Substitutions in an antibody Fv modelled against KhpA

The target is the bacterial RNA-binding protein KhpA: MHEDQQFLETLVKALVDHPEVVKTNRTVDEMGVLLTLDVHAEDMGKIIGRSGNTAKAIRTLLRVVGMKHDARVNLKINEPEGGRVSRDMEASMEPNGNDVPNEPKSLDQAIDDLKI

The starting Fv, with residues numbered sequentially along each chain: VH: QVQLVQSGAEVKKPGASVKVSCKGSGYTFTDFDMHWVRQAPGQRLEWIGEILPGSGYIKYNQKFKGRVTLTVDISASTAYMELSSLRSEDTAVYYCARLAASGVIAIWGQGTLVTVSS VL: DVVMTQSPLSLPVTPGEPASISCRSSQSLDAIIQENPLNWYLQKPGQSPQLLIYGTSNRFSGVPDRFSGSGSGTDFTLKISRVEAEDVGVYYCMQDGYSPNTFGQGTKVEIK

Computed backbone of the complex, before any changes:
Amino acid sequence: MHEDQQFLETLVKALVDHPEVVKTNRTVDEMGVLLTLDVHAEDMGKIIGRSGNTAKAIRTLLRVVGMKHDARVNLKINEPEGGRVSRDMEASMEPNGNDVPNEPKSLDQAIDDLKI
Amino acid sequence: QVQLVQSGAEVKKPGASVKVSCKGSGYTFTDFDMHWVRQAPGQRLEWIGEILPGSGYIKYNQKFKGRVTLTVDISASTAYMELSSLRSEDTAVYYCARLAASGVIAIWGQGTLVTVSS
Amino acid sequence: DVVMTQSPLSLPVTPGEPASISCRSSQSLDAIIQENPLNWYLQKPGQSPQLLIYGTSNRFSGVPDRFSGSGSGTDFTLKISRVEAEDVGVYYCMQDGYSPNTFGQGTKVEIK
């Protein structure tokens, strides 16, 4: 396993409640390296973080790892099956002072709720 | 050279289904997401969904959920988009498209015209 | 869905002159699942779309340096420093940061 992919897996498995279902895929072309990340739906909030800050930090660290090998490392975080942020994912997000109705939310709405 | 070659044009009646194929070559088929996008005459491009052949990850645009099915045949390096319960407003050119390593849709098939008429 | 709105919708240009296309999103495109998720495509007459700019400002492989992208938040711009005859077609912005991916209406660039 390449260093960048191994780093991502190690980091994400330390952050989530369901490390056994963490999956990564690595592909390379002239644009650089693409790592794709799958996590349990309940763990999406942990990976994204408040205002997306955890995801941004992960990307920053991957950029540093990529620079060691003169490679641009890009990260795509796959949305859970079903294509929308689940109620389980809402429960795993950082505390909100504003309880949202139990209607299913899109990932867009969940991300907007994280950004104040 | 990376290529996506799609099946030929189809004419269907309302209520029928269509299955468009997209054969990928020049790359490892299981490594990259395949996206599907359509363009009705005079309309903007419209994203249908994506499938990652290697993992089975699938994501649908809610607009098409229940009518669209994305599948792959890994041994044939071919992706399929099936759209059911066709209506006249489904008349469009249907494209398959692959991600680049930058994470963006970059490589497009030639398009498949699907015409739905009585 | 994030609504992408382009202006102008029609842009007649004289060869050699600059062109500028605006794209606005209905909500901020601060990247969460995709970094800088604003992209530009050109669809030449009778062809499939082709990627020009990804991640707001990065030129795709083989794209001439007369194409540039900029912007942030909800406001994005594609510029062509000197339009050539081969640049005619419909330009689309697209966001891939929020599901579903969505495209602008298109801007038809043509030589007058």

Nothing here has been assayed, and all structures and effects on binding are the predictions of a model.

The first variant combines heavy-chain K59T in CDR-H2 with light-chain F60M in CDR-L2. The starting design, which serves as the reference, cannot be placed reliably on the target, so neither original residue has assignable contacts. The variant is predicted to lose affinity. It also lacks a dependable pose, which leaves the loss unexplained, and neither substitution is kept.

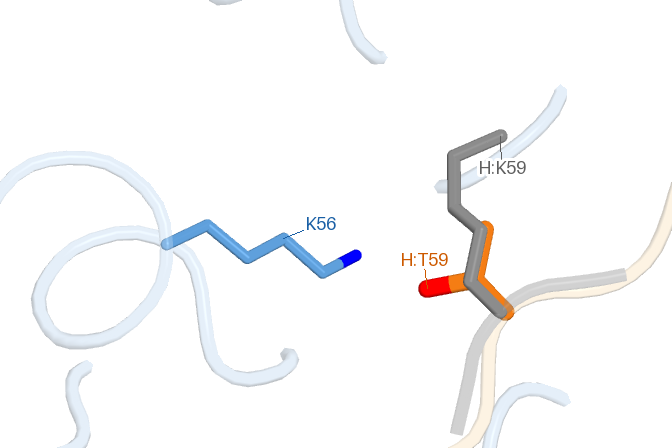
Heavy-chain K59T near target K56, with the old binder laid onto the new pose; close-ups show the old side chain in gray, the new one in orange and target residues in blue. These views use one predicted model apiece and draw its polar contacts as dashes; only those that persist from model to model count as bonds in the text.

Heavy-chain A101K replaces a CDR-H3 alanine, whose contacts are likewise undefined, with a long, positively charged residue. Carrying A101K, the binder forms a modelled interaction that is weaker than that of the reference. No reliable pose emerges to distinguish an effect of size from one of charge, and the alanine stays.

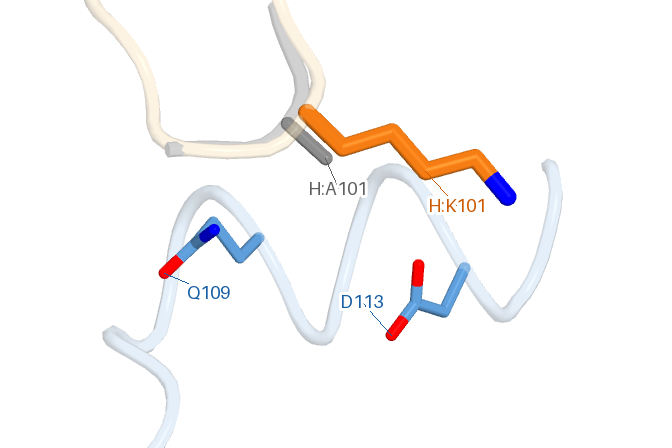
Heavy-chain A101K with target Q109 and D113, the old binder laid onto the new pose.

Heavy-chain S102Q in CDR-H3 is paired with light-chain F60V, again at positions with no established partners. Predicted affinity for the target worsens. The placement of the binder remains uncertain, and the longer polar side chain cannot be separated from the loss of the aromatic ring as a cause. The starting design remains the reference.

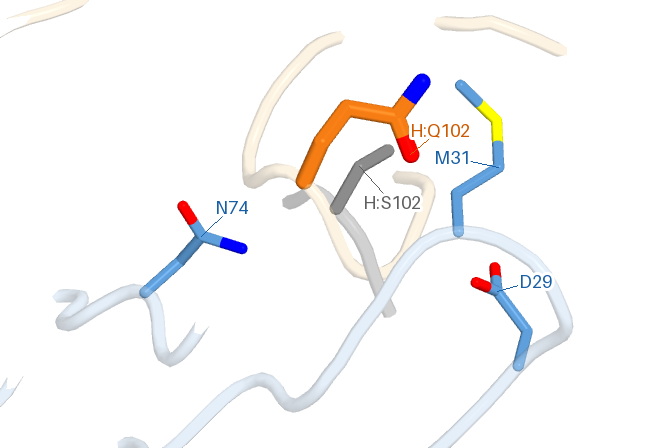
Heavy-chain S102Q with target D29, M31 and N74.

Heavy-chain G103N puts an amide side chain on a CDR-H3 glycine that has no defined contacts. The substitution amounts to a large upgrade in predicted binding. The complex now adopts a well-defined pose, in which heavy-chain N103 rests against target L34 and K76 and hydrogen-bonds to the backbone of target L75, all strand residues. Asparagine probably suits this site because it can cover neighbouring side chains while pairing with an exposed backbone group, and replacing glycine may also make the loop less flexible. This variant becomes the reference.

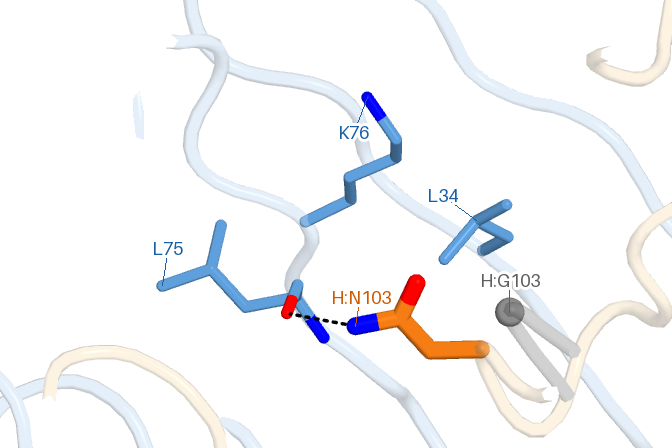
Heavy-chain G103N with target L34, L75 and K76.

Light-chain A31G removes a methyl group from CDR-L1, where the alanine only grazes target S51 and K56. The A31G variant is expected to lose affinity. Glycine keeps the same marginal contacts, but the binder moves, and the hydrogen bonds from heavy-chain Y57 and N103 to the backbone of target E79 and L75, respectively, are lost. The cost therefore seems indirect, perhaps arising from a looser loop, and the substitution is dropped.

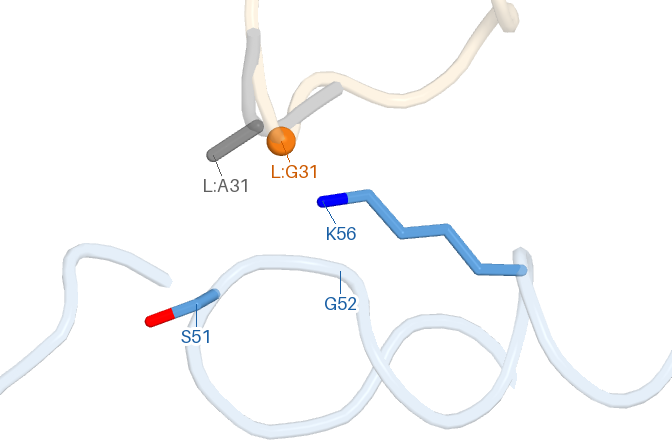
Light-chain A31G with target S51, G52 and K56.

Heavy-chain Y57T alters a CDR-H2 tyrosine that lies against target N78 and E79 and hydrogen-bonds to the E79 backbone. With Y57T, the computed interaction is weaker than that of the reference. The threonine contacts target E81 instead, in a shifted pose where light-chain Y54 gains a hydrogen bond to target R72. Threonine retains a hydroxyl but is probably too short to reproduce the contacts of tyrosine, which is kept.

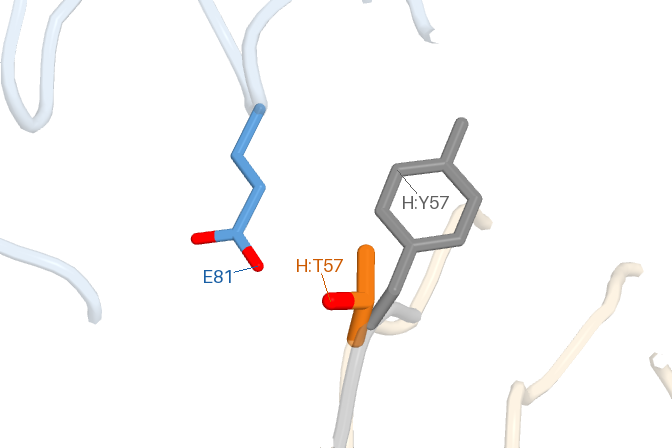
Heavy-chain Y57T with target E81, the old binder laid onto the new pose.

Light-chain Q34G and E35D together shorten adjacent CDR-L1 side chains. In the reference, both residues lightly brush target R59, and light-chain E35 also just reaches target R63. Predicted affinity worsens sharply, and the binder can no longer be placed with confidence. Such slight contacts do not account for so large a loss. A change in loop conformation is possible, but neither substitution can be singled out, and both are discarded.

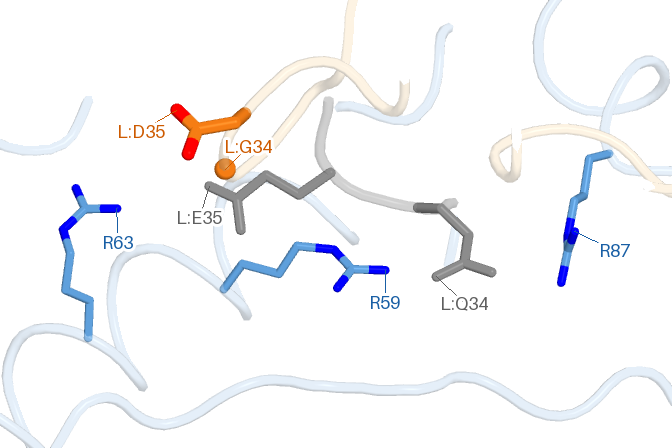
Light-chain Q34G and E35D with target R59, R63 and R87, the variant laid onto the earlier design's pose.

Heavy-chain Y57L places an aliphatic side chain where tyrosine contacts target N78 and E79 and bonds to the latter's backbone. The substitution is a downgrade to modelled binding. Like threonine, leucine meets target E81 in an altered pose. Light-chain Y54 gains a hydrogen bond to target R72 and light-chain Y98 a contact with target E90, while heavy-chain A101 loses its packing against target M31. Since neither a small hydroxyl residue nor a hydrophobic one replaces it, tyrosine probably contributes both the reach of its ring and its hydrogen bond. The reference is unchanged.

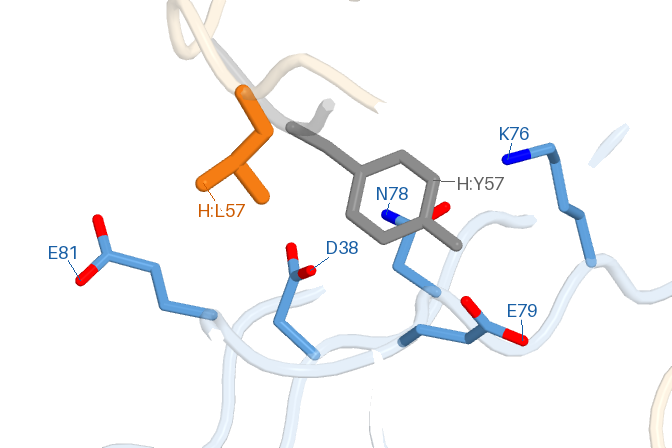
Heavy-chain Y57L with target D38, K76, N78, E79 and E81.

Light-chain I32S exchanges a hydrophobic CDR-L1 residue, in only glancing contact with target S51 and G52, for a small polar one. The I32S variant is predicted to gain affinity. The serine has no persistent partner, but the binder resettles so that light-chain I33 packs against target M44 and I77, and light-chain Q34 hydrogen-bonds to the I77 backbone. In exchange, heavy-chain D33 and Y57 lose their packing against target K76 and E79, respectively, and heavy-chain N103 loses its bond to target L75. Removing a poorly used bulky side chain may let its neighbours engage more closely. The variant becomes the reference.

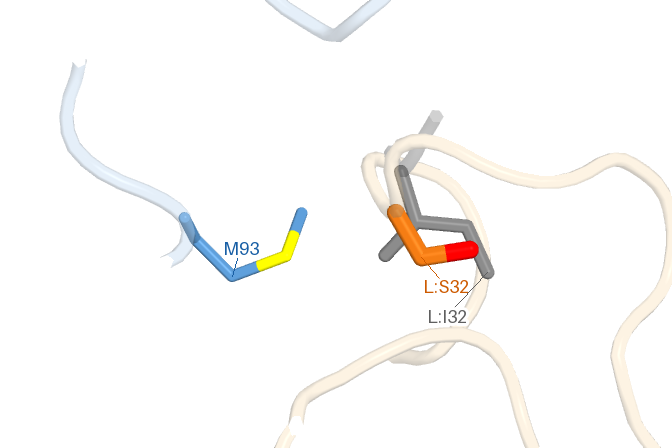
Light-chain I32S with target M93, the old binder laid onto the new pose.

Heavy-chain G54N adds a side chain to a CDR-H2 position that makes no consistent contact. Carrying G54N, the binder forms a predicted interaction that roughly matches that of the reference. The asparagine hydrogen-bonds to target N25, but the pose changes and light-chain I33 leaves target M44. The gain and loss may offset each other, and the reference stays as it is.

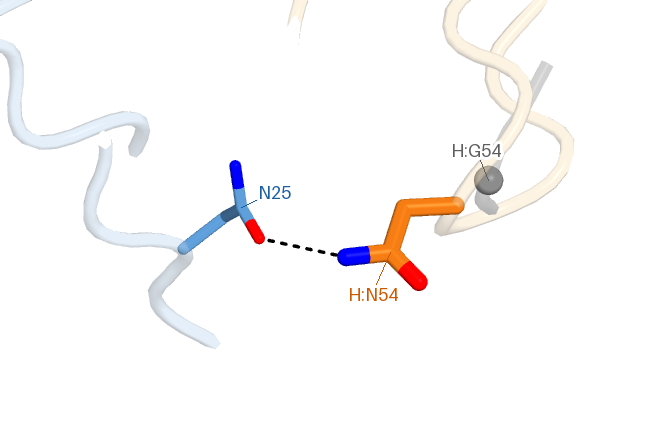
Heavy-chain G54N with target N25.

Heavy-chain F32H changes the CDR-H1 ring that sits against target T27 and D29. Computed affinity for the target improves. Histidine keeps both partners, and as the binder adjusts, heavy-chain D31 trades its packing against target T27 for a backbone hydrogen bond to that residue. Contacts of heavy-chain A101 with target D29 and of light-chain I33 with target M44 are lost. A polar ring plausibly suits a surface of threonine and aspartate better than phenylalanine does. F32H is carried forward.

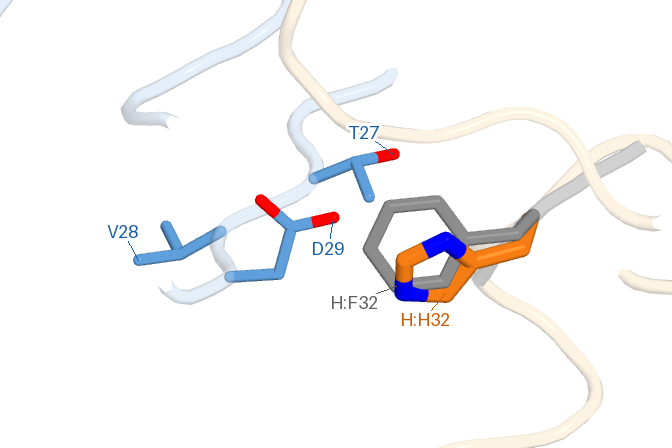
Heavy-chain F32H with target T27, V28 and D29.

Heavy-chain G54N and S102A are next made together. The glycine has no stable partner, while the serine lies against target M31. The pair represents an upgrade to predicted binding. Heavy-chain N54 hydrogen-bonds to target N25, heavy-chain A102 keeps the methionine contact, and a shift in pose gives heavy-chain D31 a backbone hydrogen bond to target N25. Alanine may be the better match for the nonpolar methionine. However, G54N alone was neutral on a different reference and S102A is not examined alone, so the gain belongs to the pair. Both enter the reference.

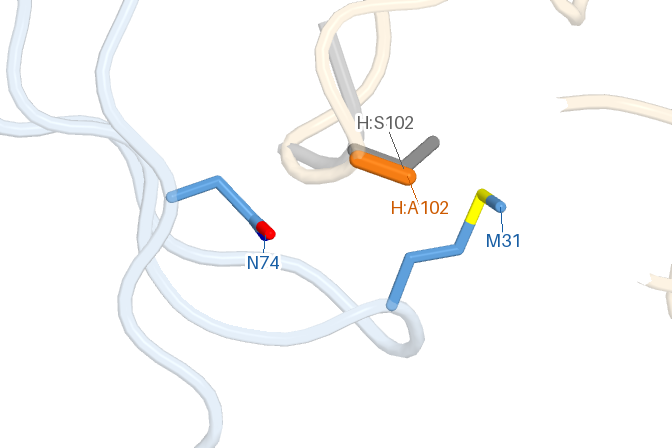
Heavy-chain S102A with target M31 and N74.

Heavy-chain A101W introduces a large aromatic side chain at an alanine that now nestles against target M31, G32 and V33 and makes backbone hydrogen bonds to target D29 and N74. The A101W variant is expected to suffer a large loss of affinity. It has no reliable pose, probably because tryptophan cannot fit where the loop approaches the target so closely. The earlier loss with lysine is consistent with a size limit, and alanine is retained.

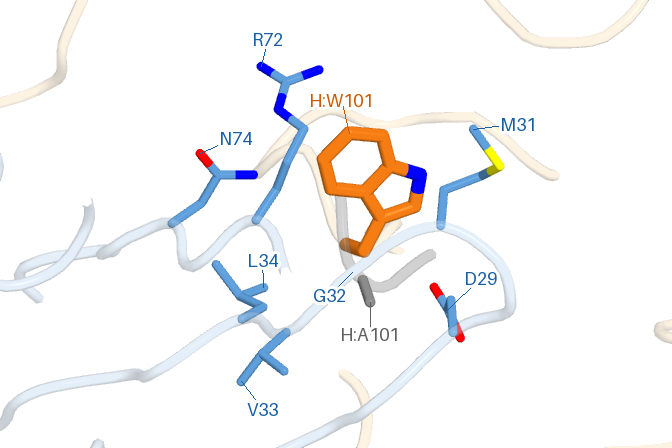
Heavy-chain A101W with target D29, M31, G32, V33, L34, R72 and N74.

Heavy-chain N54S shortens the residue that hydrogen-bonds to target N25. With N54S, the modelled interaction is about as strong as that of the reference. Serine bonds to the same partner, which suggests that either small polar side chain can serve here. The reference keeps asparagine.

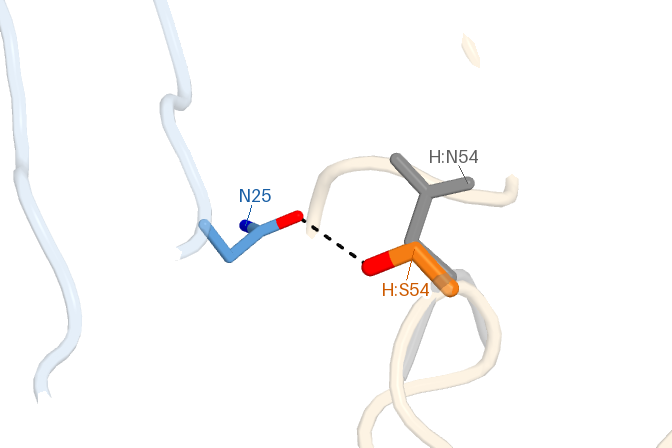
Heavy-chain N54S with target N25.

The best design of the series carries heavy-chain F32H, G54N, S102A and G103N together with light-chain I32S. Its interface is modelled with confidence, and it is predicted to bind far better than the starting design.

Its sequence is: VH: QVQLVQSGAEVKKPGASVKVSCKGSGYTFTDHDMHWVRQAPGQRLEWIGEILPNSGYIKYNQKFKGRVTLTVDISASTAYMELSSLRSEDTAVYYCARLAAANVIAIWGQGTLVTVSS VL: DVVMTQSPLSLPVTPGEPASISCRSSQSLDASIQENPLNWYLQKPGQSPQLLIYGTSNRFSGVPDRFSGSGSGTDFTLKISRVEAEDVGVYYCMQDGYSPNTFGQGTKVEIK

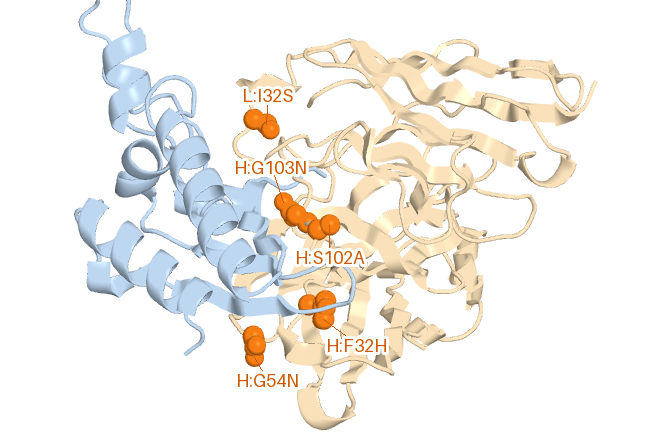
The whole final complex, with the target in pale blue, the binder in pale orange and side chains that differ from the start as orange spheres.

The predictions favor a binder whose CDR-H3 fits closely against the target's strands and the loop around target M31. Heavy-chain position 101 suits a small residue that leaves room for backbone hydrogen bonds to target D29 and N74. Asparagine at heavy-chain 103, the source of the largest predicted gain, joins heavy-chain L99 in covering target L34 and K76. Target M31 is met by the nonpolar surfaces of heavy-chain A101 and A102 and light-chain Y54 and F60.

Around this core, the favored contacts are more polar. They include histidine at heavy-chain 32 against target T27, asparagine or serine at heavy-chain 54 beside target N25, and tyrosine at heavy-chain 57 along target N78 and E79. Heavy-chain E50, K59 and R98 form modelled salt bridges with target K76, E79 and D29, respectively, although no variant isolates their contributions. In the light chain, serine is preferred to isoleucine at position 32, with light-chain I33 against target I48 and I77, light-chain Q34 bonded to the I77 backbone, and light-chain E35 against target R59.

The predictions disfavor bulky residues at heavy-chain 101, threonine or leucine at heavy-chain 57, glycine at heavy-chain 103 or light-chain 31, and the joint shortening of light-chain Q34 and E35.